The target was ferrous iron transport protein A from Cyanophyceae.

Target sequence: MKITTSIDELSLGSVGIVAGYSLIYGGYIGKLISKGLIPGTFFVLLNSDLVRGTVQIMLKEKIIILSKPEVNALCIDAATEDNQ

Starting nanobody binder, numbered sequentially along the chain: QVQLQESGGGLVQAGGSLRLSCAASGRTDNIFAMGWYRQAPGKEREFVATILRSGSAGYADSVKGRFTISRDNAKNTVYLQMNSLKPEDTAVYYCAAIRVYYDSDTGEPTGPTRYWGQGTQVTVSS

Predicted structure:
């Protein structure tokens, strides 16, 4: 894995790849899977609500909102910059 | 490598409209998303809008309902229609493209990699 981090550490507009899940929040893994957030899935971070701890992301065909526990359950690899 | 060329910026009165264009050239295969960011003087670059190859679009809350992103896949070009412009929309607008690729042999994702354009100035006078 390159850099595994939490989705709430990404900047808006960034692309992340689902790397896996946090076992501490294992009760939310099924919800993440049902929303299409499986390892290897790309998504775009559209918005973050720091007060509520929620995020809005875009997958291939839909925009979804993740609750704070879902955010905490999700491990991601961050996009790299290429300034060509 | 991906080259991005923005156009369409300029000076406009508040309440007015502008349409930005961004044409991608070079290695345009596997572009997952194209989008727009903006940077006002003394501020960090902020996300504005993005559109996937599928046509699905997402927006920052500050522009939702006023800006529309669209894509012409045949031209590898994205557009940002900006309506009801406010002085707060004044910024340099940058096009960005994100390439991704799944390795056909292993199935492992490669990338993503973000590419930037040179920017186009949008100035909204009150």
């Amino acid at each position: 894995m390159k850099i595994t981090t939490s989705i709430d550490e990404l900047s808006l507009g960034s692309v992340g790849i689902v790397a896996g899940y946090s076992l501490i929040y294992g009760g939310y893994i099924g919800k993440l899977i049902s929303k299409g957030l499986i390892p290897g899935t790309f998504f775009v971070l559209l918005n973050s609500d720091l007060v509520r701890g929620t995020v809005q992301i875009m997958l291939k065909e839909k925009i979804i909102i993740l609750s704070k526990p879902e955010v905490n359950a999700l491990c991601i690899d961050a996009a790299t910059e290429d300034n060509q | 490598q991906v080259q991005l060329q923005e156009s369409g910026g300029g000076l406009v009165q508040a309440g007015g409209s502008l349409r930005l264009s961004c044409a991608a050239s070079g290695r345009t295969d596997n572009i997952f998303a194209m989008g727009w960011y903006r940077q006002a003087p003394g501020k960090e670059r902020e996300f504005v809008a993005t559109i996937l190859r599928s046509g699905s679009a997402g927006y920052a809350d500050s522009v939702k309902g006023r800006f529309t992103i669209s894509r012409d896949n045949a031209k590898n070009t994205v557009y940002l229609q900006m309506n009801s412009l406010k002085p707060e929309d004044t910024a340099v607008y940058y096009c960005a493209a994100i390439r991704v690729y799944y390795d056909s042999d292993t199935g492992e994702p490669t990338g993503p990699t973000r590419y930037w354009g040179q920017g186009t100035q949008v100035t909204v006078s009150s």

All structures and binding outcomes described here were computed predictions rather than measurements.

Trial 1 changed the binder from G to S at position 58 in CDR2 and from Y to L at position 102 in CDR3. Predicted affinity decreased sharply, and the starting design remained the current lead. G58 had only grazed target L46 and M58, whereas Y102 had packed against target F42 and hydrogen-bonded to the backbone of target G40. Leucine cannot supply that bond, but the mutant could not be placed reliably, so the cause remained uncertain.

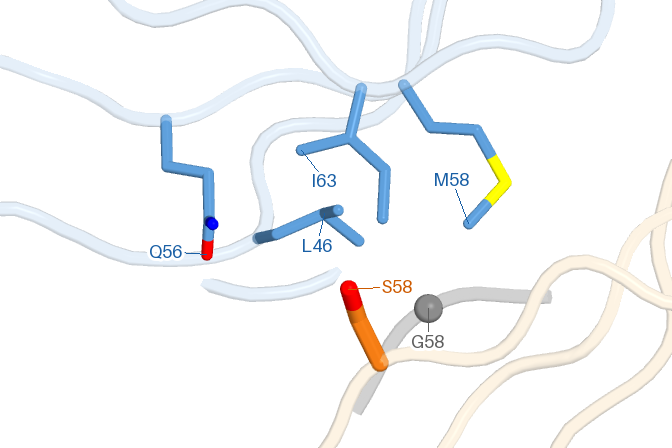
G to S at binder position 58, with the old residue in gray, the new in orange, and target L46, Q56, M58 and I63 in blue. Here and below, any dashes link polar atoms that lie close in one sampled model; only those that persist from model to model count as bonds in the text.

Trial 2 combined L to Y at position 52 in CDR2 with Y to M at position 102, and gave a large decrease in predicted affinity. L52 had rested against target M58 and K60. A bulkier ring there, or removal of the tyrosine from target F42, may have disturbed the fit, although no dependable binding orientation emerged to distinguish these possibilities.

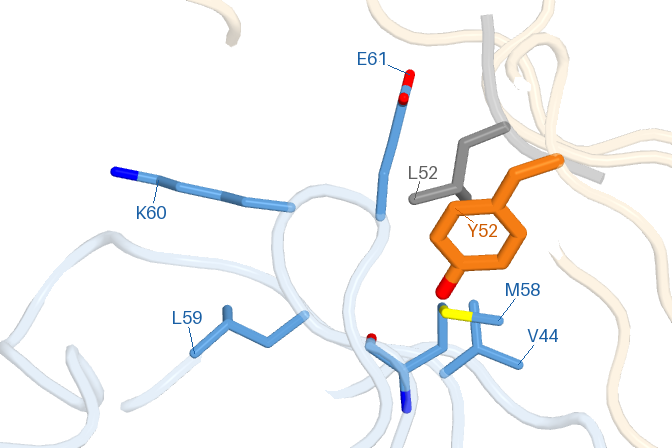
L to Y at binder position 52, shown with target V44, M58 and K60.

In trial 3, Y to F at position 115 in CDR3 left predicted affinity essentially unchanged and was not kept. The ring still lay against target D82 but no longer reached Q84, and binder Y102 lost its hydrogen bond to target G40. Neither that bond nor the hydroxyl of Y115 appeared essential.

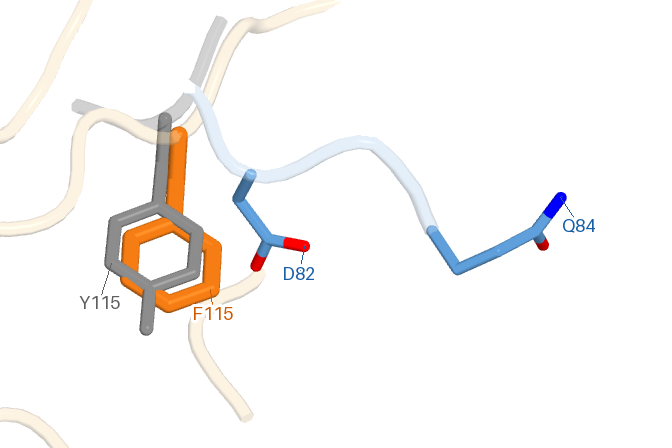
Y to F at binder position 115, with target D82 and Q84.

Trial 4 introduced P to N at position 112 in CDR3. Predicted affinity increased, making this design the current lead. Proline had contacted target V15, I17, F42 and A79, with a backbone hydrogen bond to T80. Asparagine packed against target V15 and T80, hydrogen-bonded to T80, and paired its backbone with that of E81. Binder R114 also gained a backbone bond to target E81, while binder D61 and Y102 lost their hydrogen bonds. Unlike proline, asparagine has a backbone NH to donate, which may have improved pairing with this target strand.

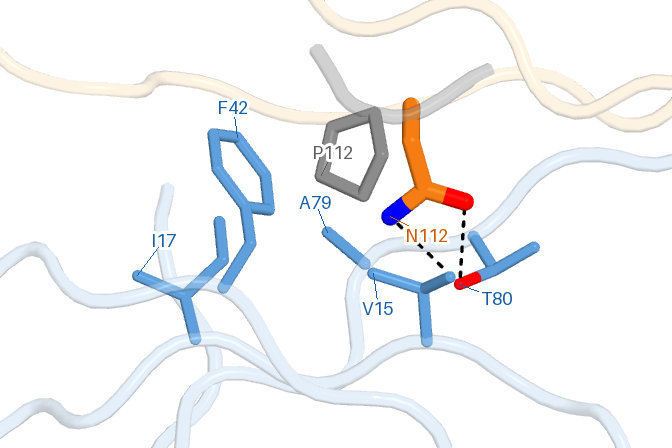
P to N at binder position 112, with target V15, I17, F42, A79 and T80.

Trial 5, P to I at position 109 in CDR3, decreased predicted affinity substantially. Proline had lain across target I17, G40 and F42, but isoleucine retained only F42. Binder Y102 also left target F42, and binder N112 lost its packing with target V15 and its hydrogen bond to T80. Since both residues are nonpolar, the result suggested that proline's shape and rigidity supported the surrounding loop.

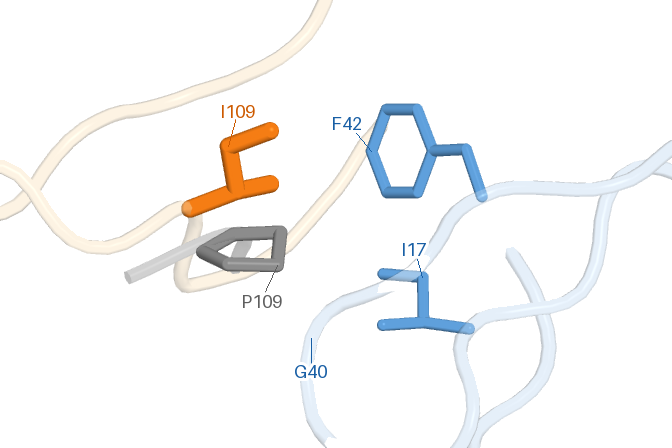
P to I at binder position 109, beside target I17, G40 and F42.

Trial 6 paired G to V at position 58 with N to H at position 112, and predicted affinity decreased. Valine engaged target L46 and M58, while histidine contacted target V15, I17, A78 and A79 and hydrogen-bonded to the target backbone. However, the binder shifted, separating its F47 from target L46 and its L52 from target M58 and K60. The larger side chains may have gained local contacts at the expense of the overall fit.

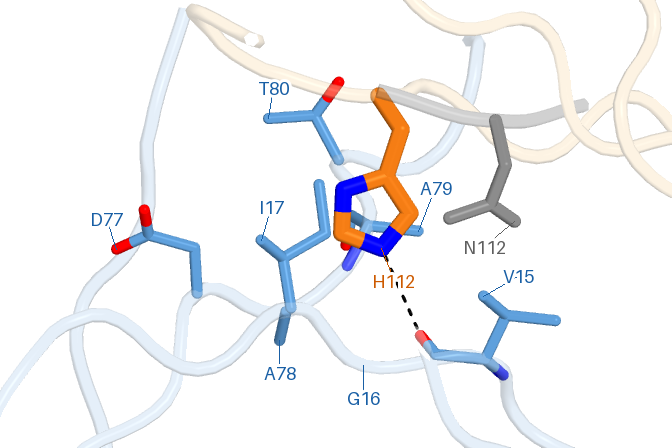
N to H at binder position 112, with target residues including V15, I17, A78, A79 and T80.

Trial 7 made two CDR2 mutations, L to E at position 52 and S to D at position 54. A steep decrease in predicted affinity followed. L52 had provided nonpolar contact with target M58 and K60, and S54 had hydrogen-bonded to the backbone of that lysine. No reliable complex was obtained, but carboxylates plausibly suited this site poorly despite the lysine's charge: they are costly to bury and cannot donate a hydrogen bond to a backbone carbonyl.

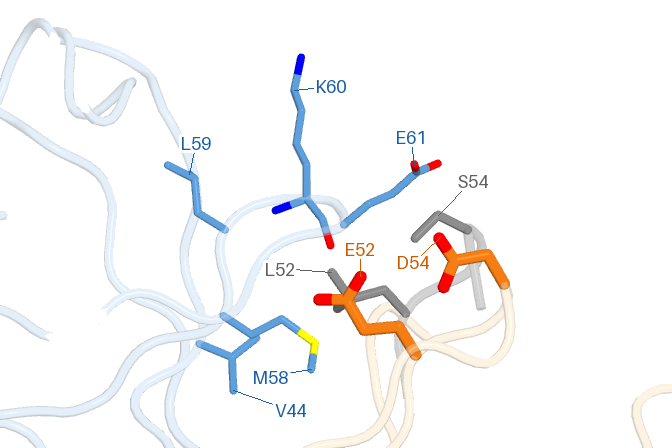
L to E at binder position 52 and S to D at position 54, with target M58, L59, K60 and E61.

In trial 8, T to Y at position 113 and R to H at position 114, both in CDR3, decreased predicted affinity. Tyrosine preserved threonine's contact with target N83. Arginine had formed a salt bridge with target D82 and backbone bonds with E81 and N83, whereas histidine scarcely reached the target. Binder N112 also lost its backbone bond to target E81. Weaker pairing along this acidic stretch was a likely explanation, although neither mutation was tested alone.

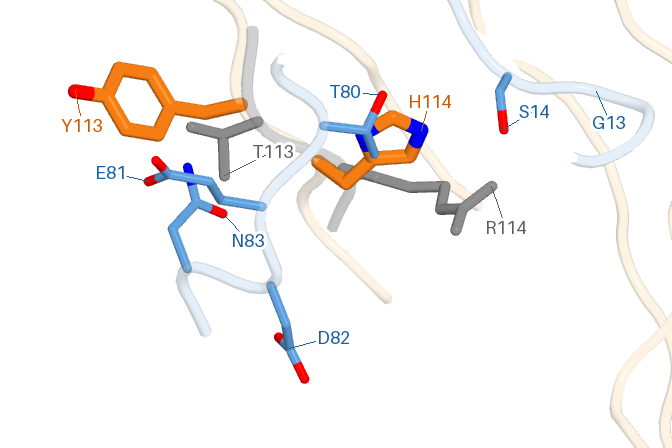
T to Y at binder position 113 and R to H at position 114, with target T80, E81, D82 and N83.

Trial 9 tested A to W at position 57 in CDR2 together with E to I at position 108 in CDR3. Predicted affinity decreased markedly. Like alanine, tryptophan merely brushed target M58 and I63, and position 108 lost its marginal contact with target K2. The added hydrophobic surface thus found little to cover. Binder N112 meanwhile lost its hydrogen bonds to target T80 and E81, suggesting an indirect disturbance of CDR3.

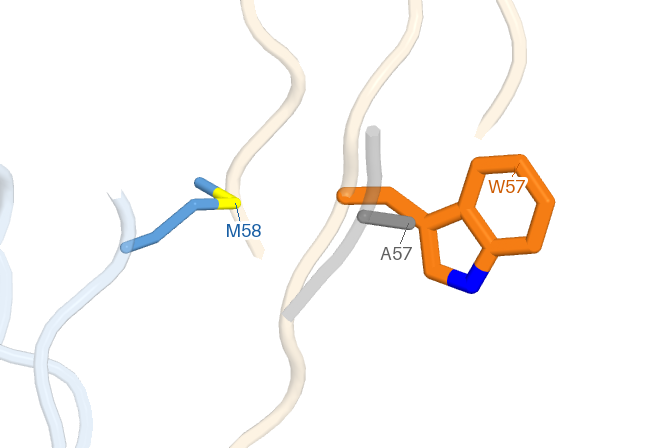
A to W at binder position 57, shown with target M58.

Trial 10 changed R to W at position 53 and S to I at position 56, both in CDR2. Predicted affinity increased, and both mutations entered the current lead. Arginine had made no persistent contact, whereas tryptophan lay against target K60. Isoleucine exchanged serine's hydrogen bond to the target K60 backbone for packing with target K62 and I63. Binder T50 and S54 also gained contact with target M58 and K60, respectively. This region appeared to favor nonpolar groups, which can cover the aliphatic portions of lysines as well as hydrophobic residues.

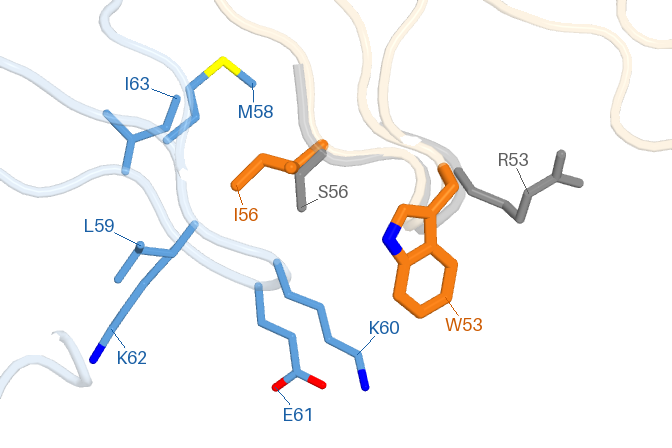
R to W at binder position 53 and S to I at position 56, with target M58 through I63.

Trial 11 combined F to L at position 32 in CDR1 with N to A at position 112, producing a decrease in predicted affinity. Leucine still touched target V15 and F42, though perhaps less extensively than the aromatic ring. Alanine bonded through its backbone to target T80 but lacked asparagine's packing, and binder positions 112 and 114 both lost backbone pairing with target E81. Either mutation could have been responsible.

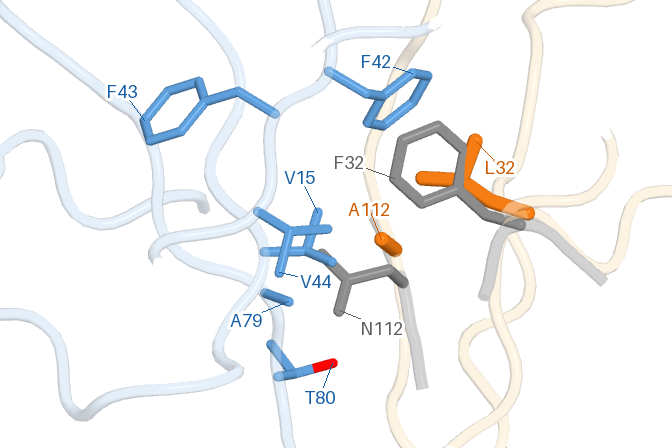
F to L at binder position 32 and N to A at position 112, with target V15, F42, A79 and T80.

With L to N at position 52 and N to P at position 112, trial 12 decreased predicted affinity sharply. N52 kept contact with target M58 and added hydrogen bonds to the backbone of target L59 and K60. Proline returned to target I17, F42 and A79 without asparagine's bonds to T80 and E81, and binder F32 left target V15. The direction agreed with trial 4, although placing a polar group at position 52 may also have carried a cost.

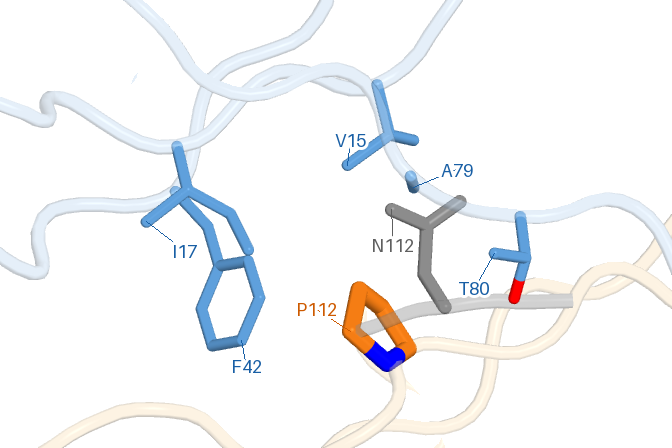
N to P at binder position 112, with target V15, I17, F42, A79 and T80.

Trial 13 introduced F to R at position 32 and N to S at position 112. Predicted affinity held roughly steady, and the current lead was retained. Arginine contacted target F42 but not V15, while serine bonded through its backbone to target T80. Binder Y102 and P109 left target F42 as binder A33 and L52 moved onto it, so the redistributed contacts may have offset one another.

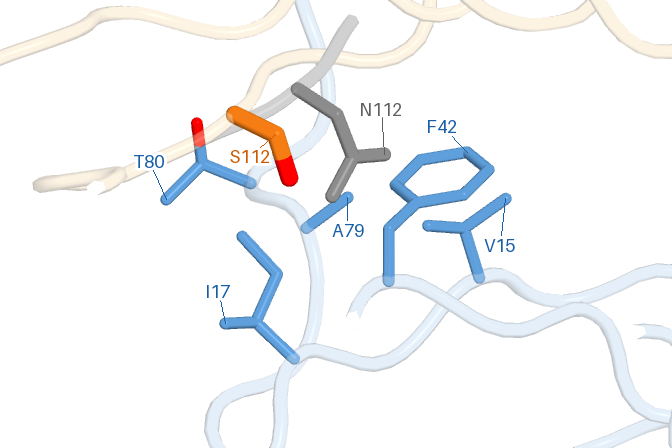
N to S at binder position 112, with target V15, I17, F42, A79 and T80.

Trial 14 paired N to A at position 112 with T to K at position 113. The result was an increase in predicted affinity, and this design became the current lead. Alanine fitted against target V15 and A79 and formed backbone bonds with A79 and E81. Lysine only skimmed target E81 and N83, where threonine had packed against N83, and binder W116 gained a hydrogen bond to target D82. Close strand pairing and positive charge near acidic residues may both have helped. Alanine had paired differently in trial 11, so its effect appeared to depend on context.

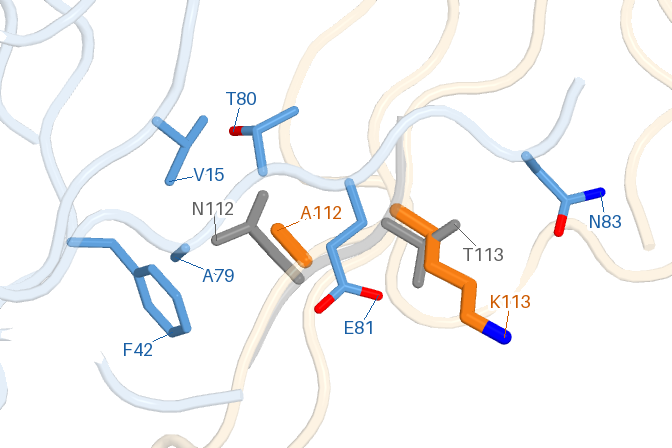
N to A at binder position 112 and T to K at position 113, with target V15, A79, T80, E81 and N83.

In trial 15, V to Q at position 100 in CDR3 caused a large decrease in predicted affinity. Both residues contacted target F42, but with glutamine, binder Y102 lost that ring and binder P109 lost target I17. The backbone bond from binder Y59 to target N47 also disappeared. A compact nonpolar side chain probably organized this hydrophobic cluster better than a longer, polar one.

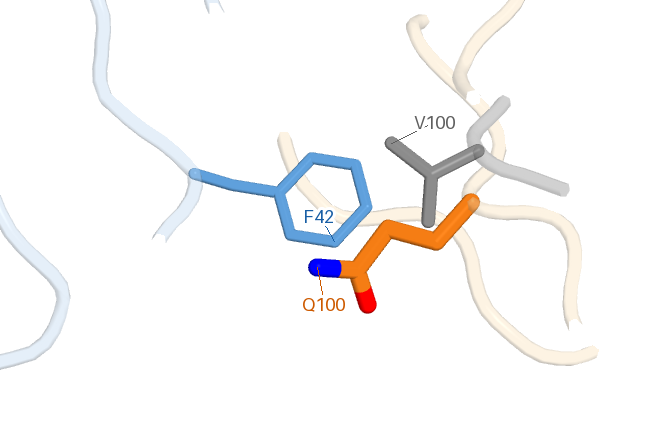
V to Q at binder position 100, beside target F42.

Trial 16 changed W to S at position 53 and Y to F at position 101 in CDR3. Predicted affinity was about the same, and neither mutation was kept. Serine gave up tryptophan's contact with target K60, but binder L52 gained one there, possibly compensating. Position 101 stayed at the fringe of target F42 with either ring. W53 therefore seemed dispensable in this setting.

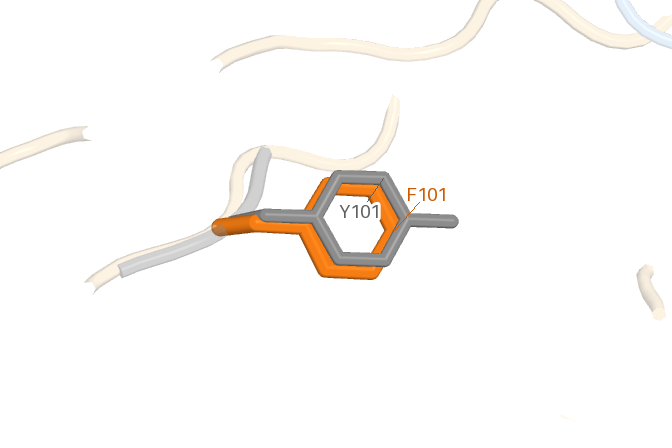
Y to F at binder position 101, with no target residue near enough to be drawn.

Trial 17, T to R at position 50 in CDR2 with I to F at position 98 in CDR3, decreased predicted affinity greatly. T50 had sat against target M58, and I98 against target V15. Both replacements were larger and may have crowded the interface, but the modelled placement was too uncertain to show this.

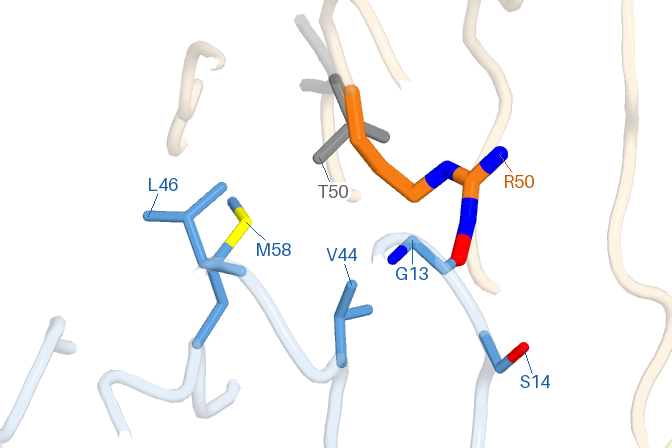
T to R at binder position 50, with target G13, S14, V44, L46 and M58.

Trial 18 combined F to L at position 32 with I to S at position 56, and predicted affinity decreased steeply. Leucine maintained contact with target V15 and F42. Serine recovered its bond to the target K60 backbone but surrendered isoleucine's packing with target M58, E61 and I63. Binder T50 also left target M58, and binder Y102 left target F42. Reduced nonpolar contact in CDR2 was consistent with trial 10, although L32 had also accompanied the decrease in trial 11.

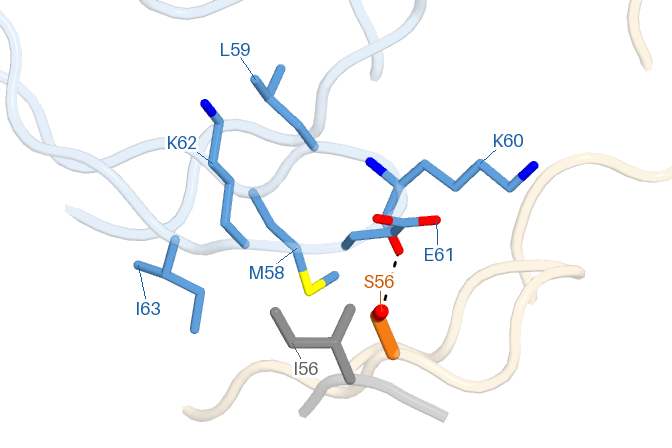
I to S at binder position 56, with target M58 through I63.

The best design overall came from trial 14, with a large increase in predicted affinity over the start and a confidently modelled interface. It carried R to W at position 53, S to I at position 56, P to A at position 112 and T to K at position 113.

Final sequence: QVQLQESGGGLVQAGGSLRLSCAASGRTDNIFAMGWYRQAPGKEREFVATILWSGIAGYADSVKGRFTISRDNAKNTVYLQMNSLKPEDTAVYYCAAIRVYYDSDTGEPTGAKRYWGQGTQVTVSS

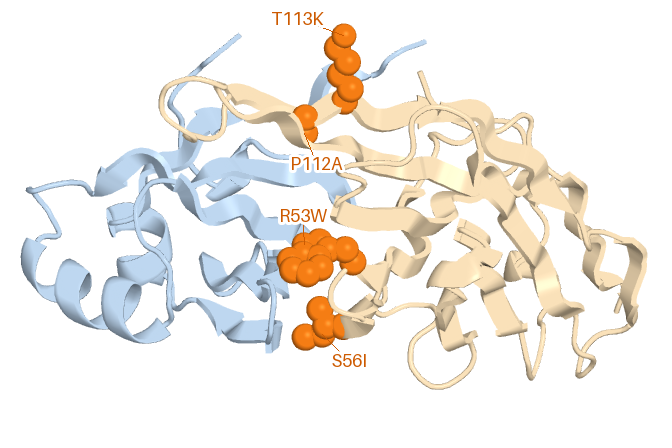
The final complex, with the target in pale blue, the binder in pale orange, and side chains that differ from the start as orange spheres.

Taken together, the predictions favored a binder that engaged three regions of the target. On the hydrophobic patch formed by target V15, I17 and F42, they favored the nonpolar cluster of binder F32, I98, V100, Y102 and P109, with single mutations supporting compact valine at 100 and rigid proline at 109. Along target M58 to I63, they favored modest size at binder position 50, aliphatic side chains at 52 and 56, and a small hydrogen-bond donor at 54, although this evidence came from paired mutations. Along target A79 to N83, they favored backbone pairing, with a small residue such as alanine or asparagine at binder position 112 and arginine at 114 to meet the acidic side chains. Alanine was favored when accompanied by lysine at 113. Binder framework residues Y37, F47 and W116 completed the interface but were never varied.

The predictions argued against proline at binder position 112, glutamine at 100 and isoleucine at 109. Less directly, they disfavored acidic residues at 52 and 54, added bulk at 50, 57, 58 or 98, leucine at 32, and replacement of Y102 or R114. New local contacts were often insufficient when packing or backbone pairing was lost elsewhere.